Editing a minibinder against a Flavobacterium sugar transferase domain protein

Our target is a Flavobacterium protein that contains a nucleotide-diphospho-sugar transferase domain. The site we care about spans helix, strand and loop, and mixes aliphatic and aromatic side chains with a few acidic ones.

Here is the target sequence: MICMFKPASIACITCWYGEYPWYFPYFLHSCSFNPTIDFYIITDNQEEIKNKSKNVKIVIRILDEIKVLAYKKLGFQINIDTPSKLRDFKPAYGFLFSDIIRKYKFWAFHDIDIVFGSIRTFFPDIILKYDIISSRPQYITGSFCLFRNKEYINRLFMKSKDYKKVFTNPEYFGFEECNFLFEELKRGTSILEIDNPIESMSYIVEKEQKESRIKVYYDFLYIDGISKDIEWNKGVLTYDRFLEIMFYHFKEFKTSCALQSVLRPMPMRYSITKTEILESKAI

And here is our starting binder, a helical miniprotein of 64 residues: MDLYERIRRELKRILRHLKRTGSSYYEEFKEFLRKVERLYAEGKFDPEEISEEFYRLINKVLDE

Backbone model:
């Protein structure tokens, strides 16, 4: 390669505590087909991961270490009874894990029950001019959201009048998304025109964009759960044979799948049906 | 690959699918592809507006 265009650097961050789920190898395999992106898994799991690509980076931090870090950086004690409460903290990852993302132009939070397609296909330079890219047209998505690594962006969650309430209570508030206002938003109502029990990340981001302080791109990047067939082919995901997507989010499929184990050897091409994962033959 | 080429490529794949399945949305997507190509050629391709219409049309097919 005589001259190579260098894409903007991206660090994806997810937190996972306890044993890795049965679908974890599909997630890892999909990461290996995105070598220009670094994936950080913050976890207490010390199990060695065989066949991990070099762009997947395990960061051992027990939950109490996260609480200590948060106290140090936020100035108040956070309340996490179980790891699932970490979902509310996703908007704060760029602030909390600034040591991880320091040299990256962008960071993302995401879930681990995901299979990635070709991520760079969805982040061309024109899209990377935006400060925040969401995976759904109506709200900031907890399954994956991309942020420019800038102090103002990394501190946006602090603009919520409720972020301290959310971070000091053990209940899940859906702070990283829209505080469960999915139905109203899908009908086309602006989150700024709804009576919001708390100011979620979707509320703050929309307000900031309307006031021209940030630029947000609301995309359609994924299909989730039990749906029509998804094909993964050498790092490219296609829904129902017509729509390329950036990722598939397992959701309820992770418990309904007929055989909750990996295909061996890990295939270069497979389909996710309503009931199972099947190896596909090249056509 | 930039957003224009991504959307254009996906619209062509969608159009083939809609034609194969006899979808009533075929002509609407065909007109949208022509619009996207025209706006790009004129230097008037606005990513937010195009993505909103693309999403709206995709949801119609997903609801089929």
């Amino acid at each position: 390669m005589i001259c190579m265009f260098k894409p903007a650097s991206i660090a994806c961050i997810t937190c996972w505590y306890g044993e890795y789920p049965w679908y974890f190898p599909y997630f890892l395999h999909s990461c290996s087909f995105n070598p220009t992106i670094d994936f950080y898994i913050i976890t207490d799991n010390q199990e060695e991961i065989k066949n991990k690509s070099k762009n997947v980076k395990i960061v051992i931090r027990i939950l109490d270490e996260i609480k200590v870090l948060a106290y140090k950086k936020l100035g108040f004690q956070i309340n996490i009874d179980t790891p699932s409460k970490l979902r509310d903290f996703k908007p704060a990852y760029g602030f909390l894990f600034s040591d991880i993302i320091r040299k990256y132009k962008f960071w993302a939070f995401h879930d681990i029950d995901i299979v990635f397609g070709s991520i760079r296909t969805f982040f061309p330079d024109i899209i990377l001019k935006y400060d925040i890219i969401s995976s759904r047209p109506q709200y900031i998505t907890g399954s994956f959201c991309l942020f420019r690594n800038k102090e103002y962006i990394n501190r946006l969650f602090m603009k919520s009048k409720d972020y301290k309430k959310v971070f000091t209570n053990p209940e899940y508030f859906g702070f990283e998304e829209c505080n469960f206002l999915f139905e109203e938003l899908k009908r086309g109502t602006s989150i700024l025109e709804i009576d919001n029990p708390i100011e979620s990340m979707s509320y703050i981001v929309e307000k900031e964009q309307k006031e021209s302080r940030i630029k947000v791109y609301y995309d359609f990047l994924y299909i989730d759960g039990i749906s029509k067939d998804i094909e993964w082919n050498k790092g490219v995901l296609t829904y129902d044979r017509f729509l390329e997507i950036m990722f598939y989010h397992f959701k309820e499929f992770k418990t309904s799948c007929a055989l909750q184990s990996v295909l061996r050897p890990m295939p270069m091409r497979y389909s996710i049906t309503k009931t199972e994962i099947l190896e596909s033959k090249a056509i | 690959m930039d957003l224009y080429e991504r959307i254009r490529r996906e619209l062509k794949r969608i159009l083939r699918h809609l034609k194969r399945t006899g979808s009533s949305y075929y002509e609407e997507f065909k007109e949208f592809l022509r619009k996207v190509e025209r706006l790009y050629a004129e230097g008037k391709f606005d990513p937010e507006e195009i993505s909103e219409e693309f999403y709206r049309l995709i949801n119609k097919v997903l609801d089929e």

The binder meets the target with its first and third helices. On the first, Leu3 rests on the target's Ile126 and Ile127, Ile14 and His17 lie against its Phe242, and Arg9, Glu10 and Arg13 gather around its Glu244. The third runs from Pro47, beside the target's Ile126, to Tyr55 and Leu62, which both touch its Phe220.

Each mutant is made from the best design so far, the incumbent, and compared with it. Every structure here, and every gain, loss or tie, is a computational estimate rather than a measurement.

We begin with Tyr55Trp/Asn59Met. What this pair does, basically, is boost predicted binding by a wide margin. Both edits sit on the third helix. Trp55 keeps the tyrosine's contacts with the target's Pro137 and Phe220 but gives up Gln138, hydrogen bond included. Asn59 only grazed Phe220, whereas Met59 settles against it. A flexible, nonpolar side chain suits an aromatic face, so methionine may be the reason, though we cannot separate the edits. This mutant becomes the incumbent.

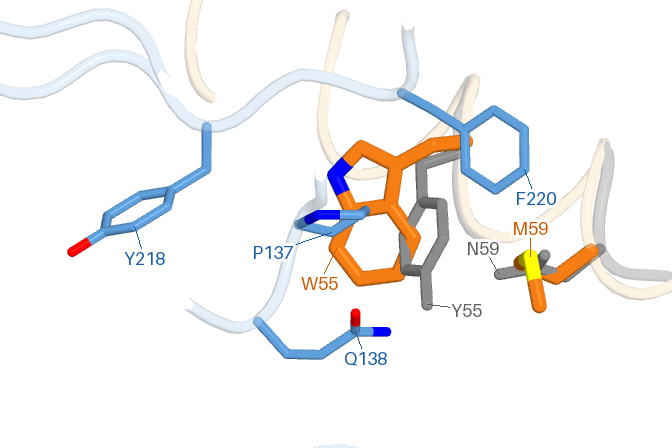
Tyr55Trp/Asn59Met beside the target's Pro137, Gln138, Tyr218 and Phe220, with old side chains gray, new ones orange and target residues blue. Each close-up shows one of several predicted models, with close polar atoms joined by dashes; some don't hold up in repeat predictions, and the text doesn't count them.

The Arg6Lys/Met59Phe mutant is predicted to associate far less readily than the incumbent. On the first helix, Lys6 keeps arginine's contact with the target's Thr121 and adds Phe122, while Phe59 meets the target's Phe220 as methionine did. Elsewhere, the binder's Glu48 loses a hydrogen bond to the target's Tyr130. A rigid ring may fit less comfortably at position 59, but the contacts hardly explain so large a drop. Neither edit is kept.

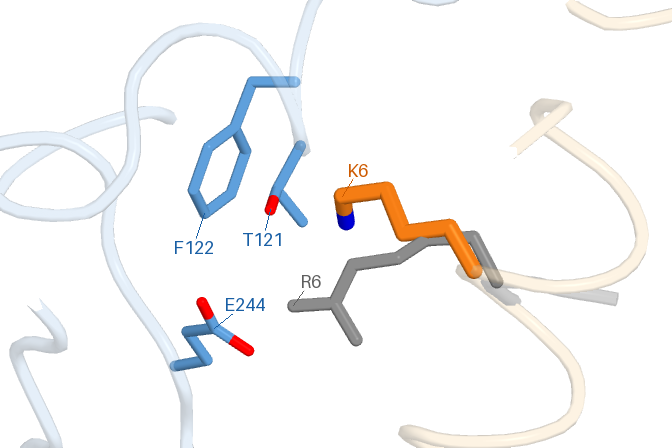
Arg6Lys with the target's Thr121, Phe122 and Glu244.

Against the target, Glu10Gln/Leu62Ile is expected to perform better than the incumbent. Glu10 held a negative charge close to the target's Glu244. Neutral glutamine hydrogen-bonds to that residue's backbone and leans on the neighboring Leu243. Near the end of the third helix, Ile62 retains the target's Phe220 and Tyr239 but lets go of Ile223. Relief of charge repulsion is a plausible explanation, although the edits come together, and we carry both forward.

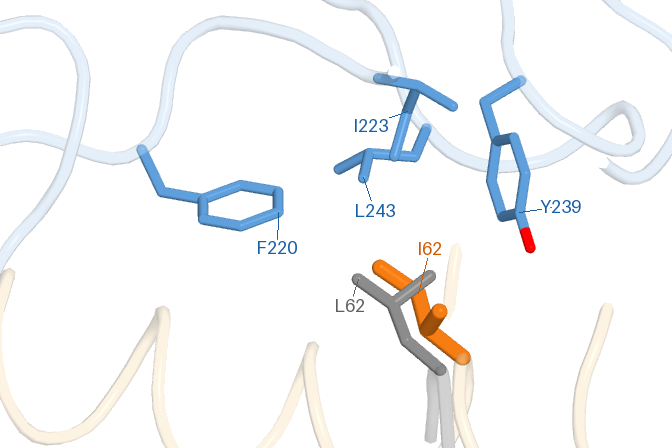
Leu62Ile among the target's Phe220, Ile223, Tyr239 and Leu243.

For Leu3Tyr/Leu39Asp/Trp55Tyr, the modelled interface binds far better. Tyr3 covers the target's Ile126 and Ile127 as leucine did, reaches Pro124 too, and hydrogen-bonds to Tyr217. A ring tipped with a hydroxyl seems well suited to this oily patch with a polar edge. Asp39, on the second helix, stays clear of the target, and the restored Tyr55 touches the target's Pro137 and Phe220 just as tryptophan did.

The surroundings adjust as well. The binder's Phe45 and Pro47 pick up the target's Ile126 and Tyr217 respectively, and the binder's Ser51 moves its hydrogen bond from Tyr217 to the backbone of Tyr218. The contacts point toward Tyr3 without isolating it. All three edits enter the incumbent.

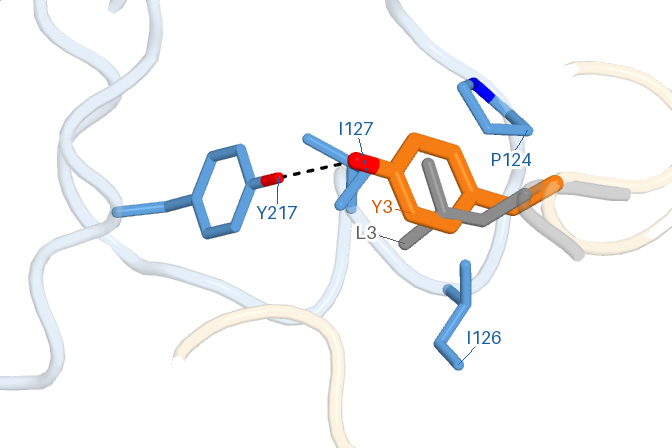
Leu3Tyr with the target's Pro124, Ile126, Ile127 and Tyr217.

Applied to this binder, Met1Val/Pro47Tyr is predicted to be strongly detrimental. At the chain's tip, valine loses only a faint touch on the target's Pro124. Pro47, however, nestled against the target's Ile126, Ile127 and Tyr217, and tyrosine keeps only Ile126. The hydrogen bonds just gained by the binder's Tyr3 and Ser51 also go, which suggests that a bulky ring unsettles this corner. The incumbent stands.

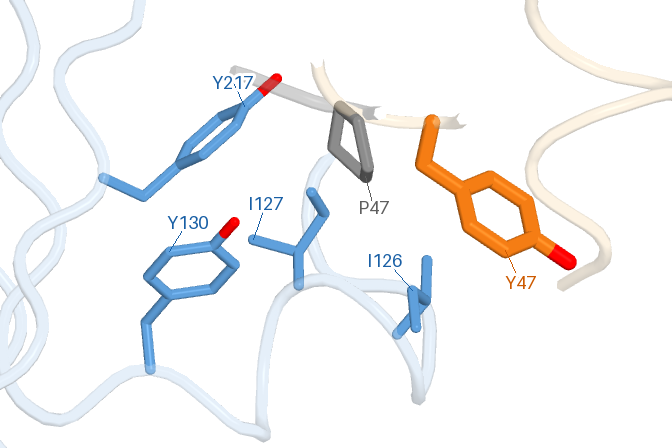
Pro47Tyr with the target's Ile126, Ile127, Tyr130 and Tyr217.

What Glu31Ala/Asp63Ala does, basically, is leave predicted binding about where it was. These positions, on the second and third helices, make no lasting contact with the target as either acids or alanines, so there is presumably little to gain or lose. We keep the incumbent.

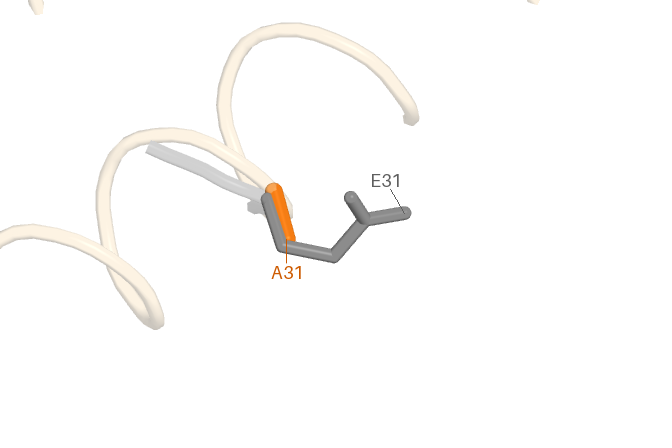
Glu31Ala, with no target residue close enough to draw.

The Asp2Thr/Tyr40His mutant is computed to associate about as readily as the incumbent. Position 2 is in the opening loop and position 40 on the second helix, and neither engages the target before or after. The binder's Phe45 slips off the target's Ile126 at no evident cost. We set these edits aside.

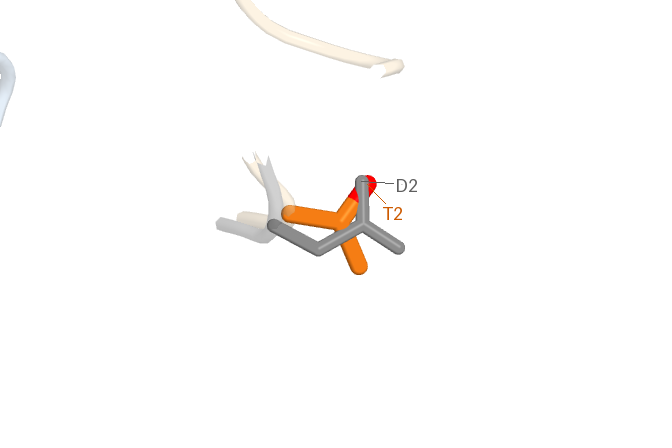
Asp2Thr, with no target residue near enough to show.

Against the target, Met1Tyr/Gln10Arg/His17Val/Pro47Trp is predicted to perform far worse. The mutant cannot be placed reliably on the target, so we know only what the old residues did. Gln10 bonded to the backbone of the target's Glu244, His17 lay on its Phe242, Pro47 fitted beside its paired isoleucines, and Met1 made only slight contact. Trouble from a large ring at position 47 would echo Pro47Tyr, but we cannot assign blame, and nothing is carried forward.

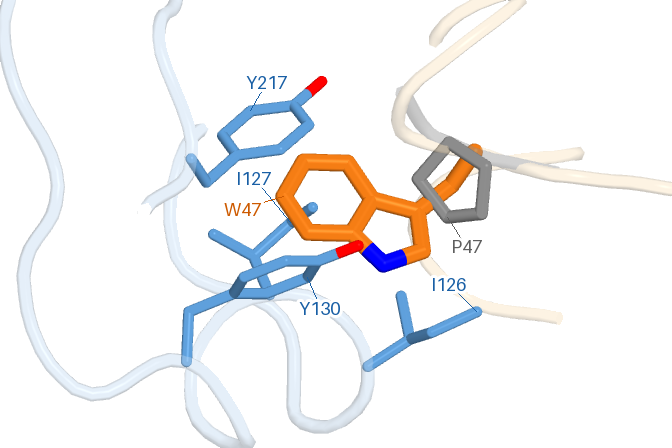
Pro47Trp laid onto the incumbent's pose, with the target's Ile126, Ile127, Tyr130 and Tyr217.

For Gln10Glu/Arg13Tyr, the modelled interface binds worse. Arg13 merely brushed the target's Phe242, while Tyr13 rests on it and hydrogen-bonds to the backbone of Arg241. But Glu10 gives up glutamine's hold on the target's Leu243 and Glu244 backbone, and brings an acid back near an acid. That loss may outweigh whatever tyrosine adds, in keeping with the earlier gain when Glu10 was replaced. The incumbent stays.

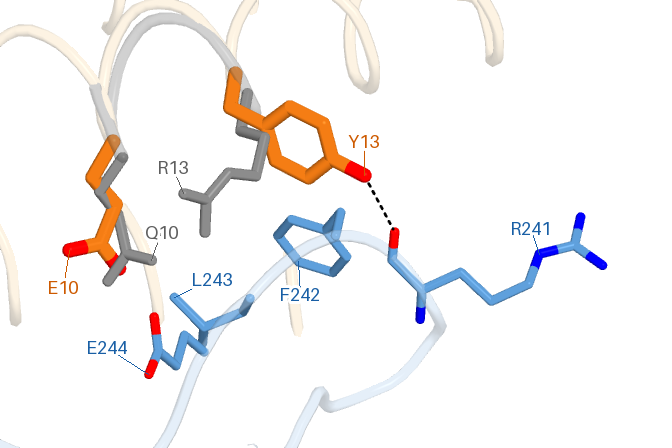
Gln10Glu/Arg13Tyr along the target's Arg241, Phe242, Leu243 and Glu244.

Applied to this binder, Ile7Thr/Glu53Thr is predicted to be roughly neutral. These positions belong to the two helices that meet the target, yet neither the old nor the new side chains make steady contact, which probably explains the tolerance. We keep neither edit.

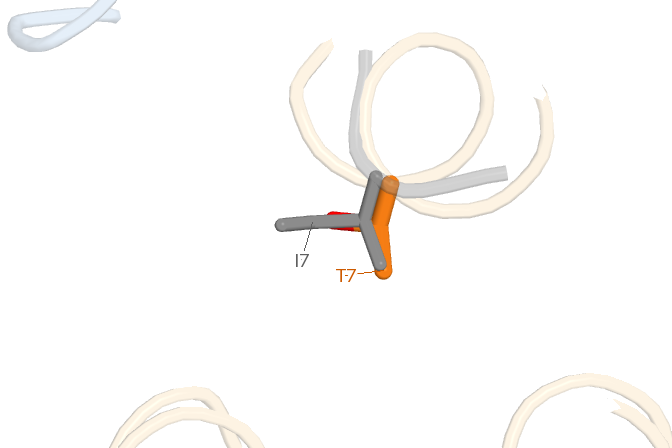
Ile7Thr, with no target residue within drawing distance.

What Arg6Glu/Phe45Met/Tyr55Pro/Glu64Ser does is sharply reduce predicted binding. Glu6 still touches the target's Thr121 but puts a negative charge near its Glu244. Pro55 still meets the target's Pro137 and Phe220, but proline lacks the backbone hydrogen that the middle of a helix needs. In the loops, Met45 loosens phenylalanine's contact with the target's Ile126, and position 64 only skims its Lys228 either way. The binder's Glu48 and Ser51 also lose their hydrogen bonds to the target. Repulsion and helix distortion are both reasonable suspects, and the mutant is dropped.

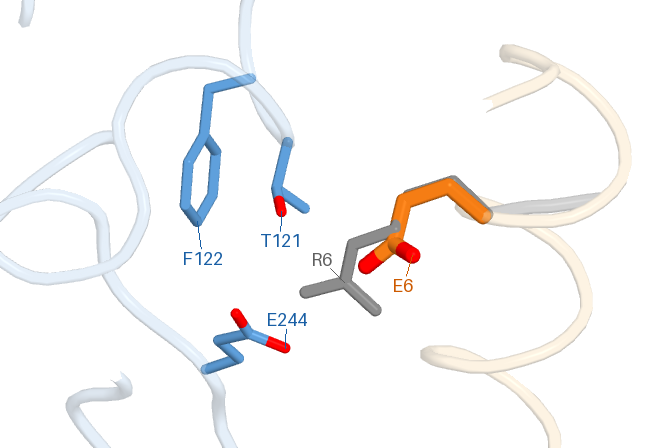
Arg6Glu with the target's Thr121, Phe122 and Glu244.

The Asp2Thr/Leu15Val/Asp63Ala mutant is expected to associate about as readily as the incumbent. All three positions, in the opening loop, first helix and third helix, remain out of steady contact with the target. Once more the binder's Phe45 leaves the target's Ile126 without apparent penalty. The incumbent is unchanged.

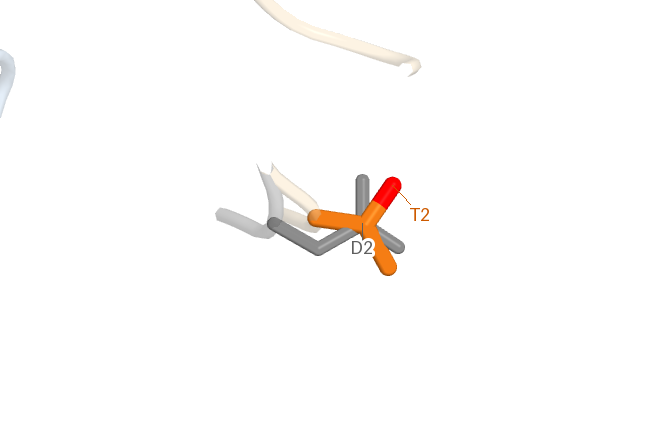
Asp2Thr, with no target residue close enough to appear.

Against the target, Arg6Ala/Leu18Thr/Arg34Glu is predicted to perform far worse. Alanine scarcely reaches the target's Thr121, where arginine rested, while the binder's Gln10 gains contact with the target's Glu244. Positions 18 and 34, on the first and second helices, have no steady partner on the target in either form. The contacts leave the size of this loss unexplained, and an effect on the binder's own fold is possible. We stay with the incumbent.

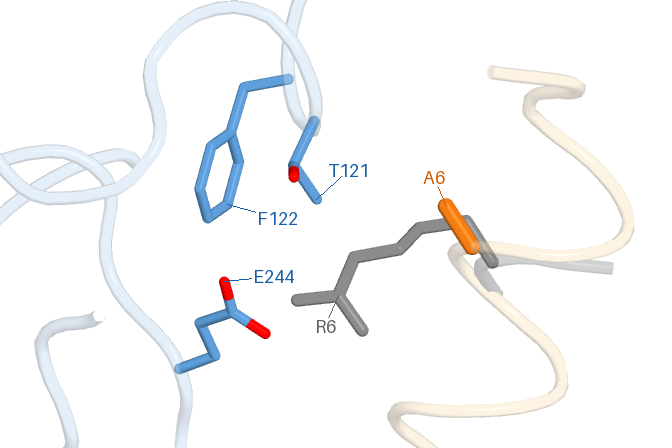
Arg6Ala with the target's Thr121, Phe122 and Glu244.

For Arg6Ala/Ser24Ala/Phe45Leu/Ile50Val, the modelled interface binds better. Again Ala6 largely withdraws from the target's Thr121, and the binder's Gln10 settles against the target's Glu244. Leu45 gives up the target's Ile126, while Ala24 in a loop and Val50 on the third helix stay off the interface, like their predecessors. The binder's Tyr3 even loses its hydrogen bond to the target's Tyr217, so the contacts offer no clear reason for the gain. Because Arg6Ala appears in both a loss and a gain, its companions probably make the difference. All four edits are kept.

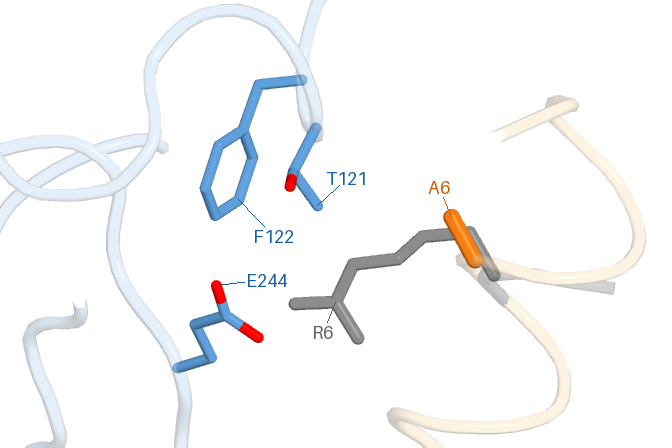
Arg6Ala beside the target's Thr121, Phe122 and Glu244.

That mutant is the best design overall, and is predicted to bind far better than the start. It carries Leu3Tyr/Arg6Ala/Glu10Gln/Ser24Ala/Leu39Asp/Phe45Leu/Ile50Val/Asn59Met/Leu62Ile.

Here is its sequence: MDYYEAIRRQLKRILRHLKRTGSAYYEEFKEFLRKVERDYAEGKLDPEEVSEEFYRLIMKVIDE

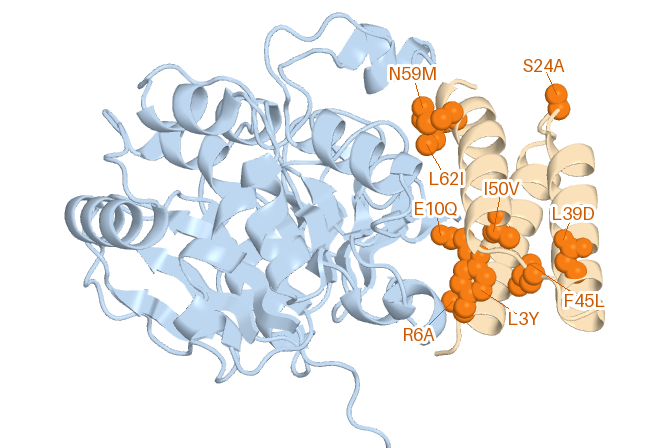
The final complex, with the target pale blue, the binder pale orange and side chains that differ from the start as orange spheres.

So what does this target want? Around its Ile126, Ile127 and Tyr217, the predictions favor tyrosine at binder position 3 and a compact proline at 47, with Glu48 and Ser51 hydrogen-bonding to the target's Tyr130 and Tyr218 backbone. Around its Phe220, they favor a largely nonpolar cover from the binder: an aromatic ring at 55, methionine at 59, and aliphatic side chains at 58 and 62. Along its Phe242 to Glu244 strand, they favor packing from the binder's Ile14, His17, Phe54 and Val61, a salt bridge from Arg9, and a neutral amide at position 10 that can bond to the target's backbone.

Bearing in mind that every edit came in company, the predictions argue against acids at binder positions 6 and 10 near the target's Glu244, bulky rings at 47, and proline at 55, in the middle of the third helix.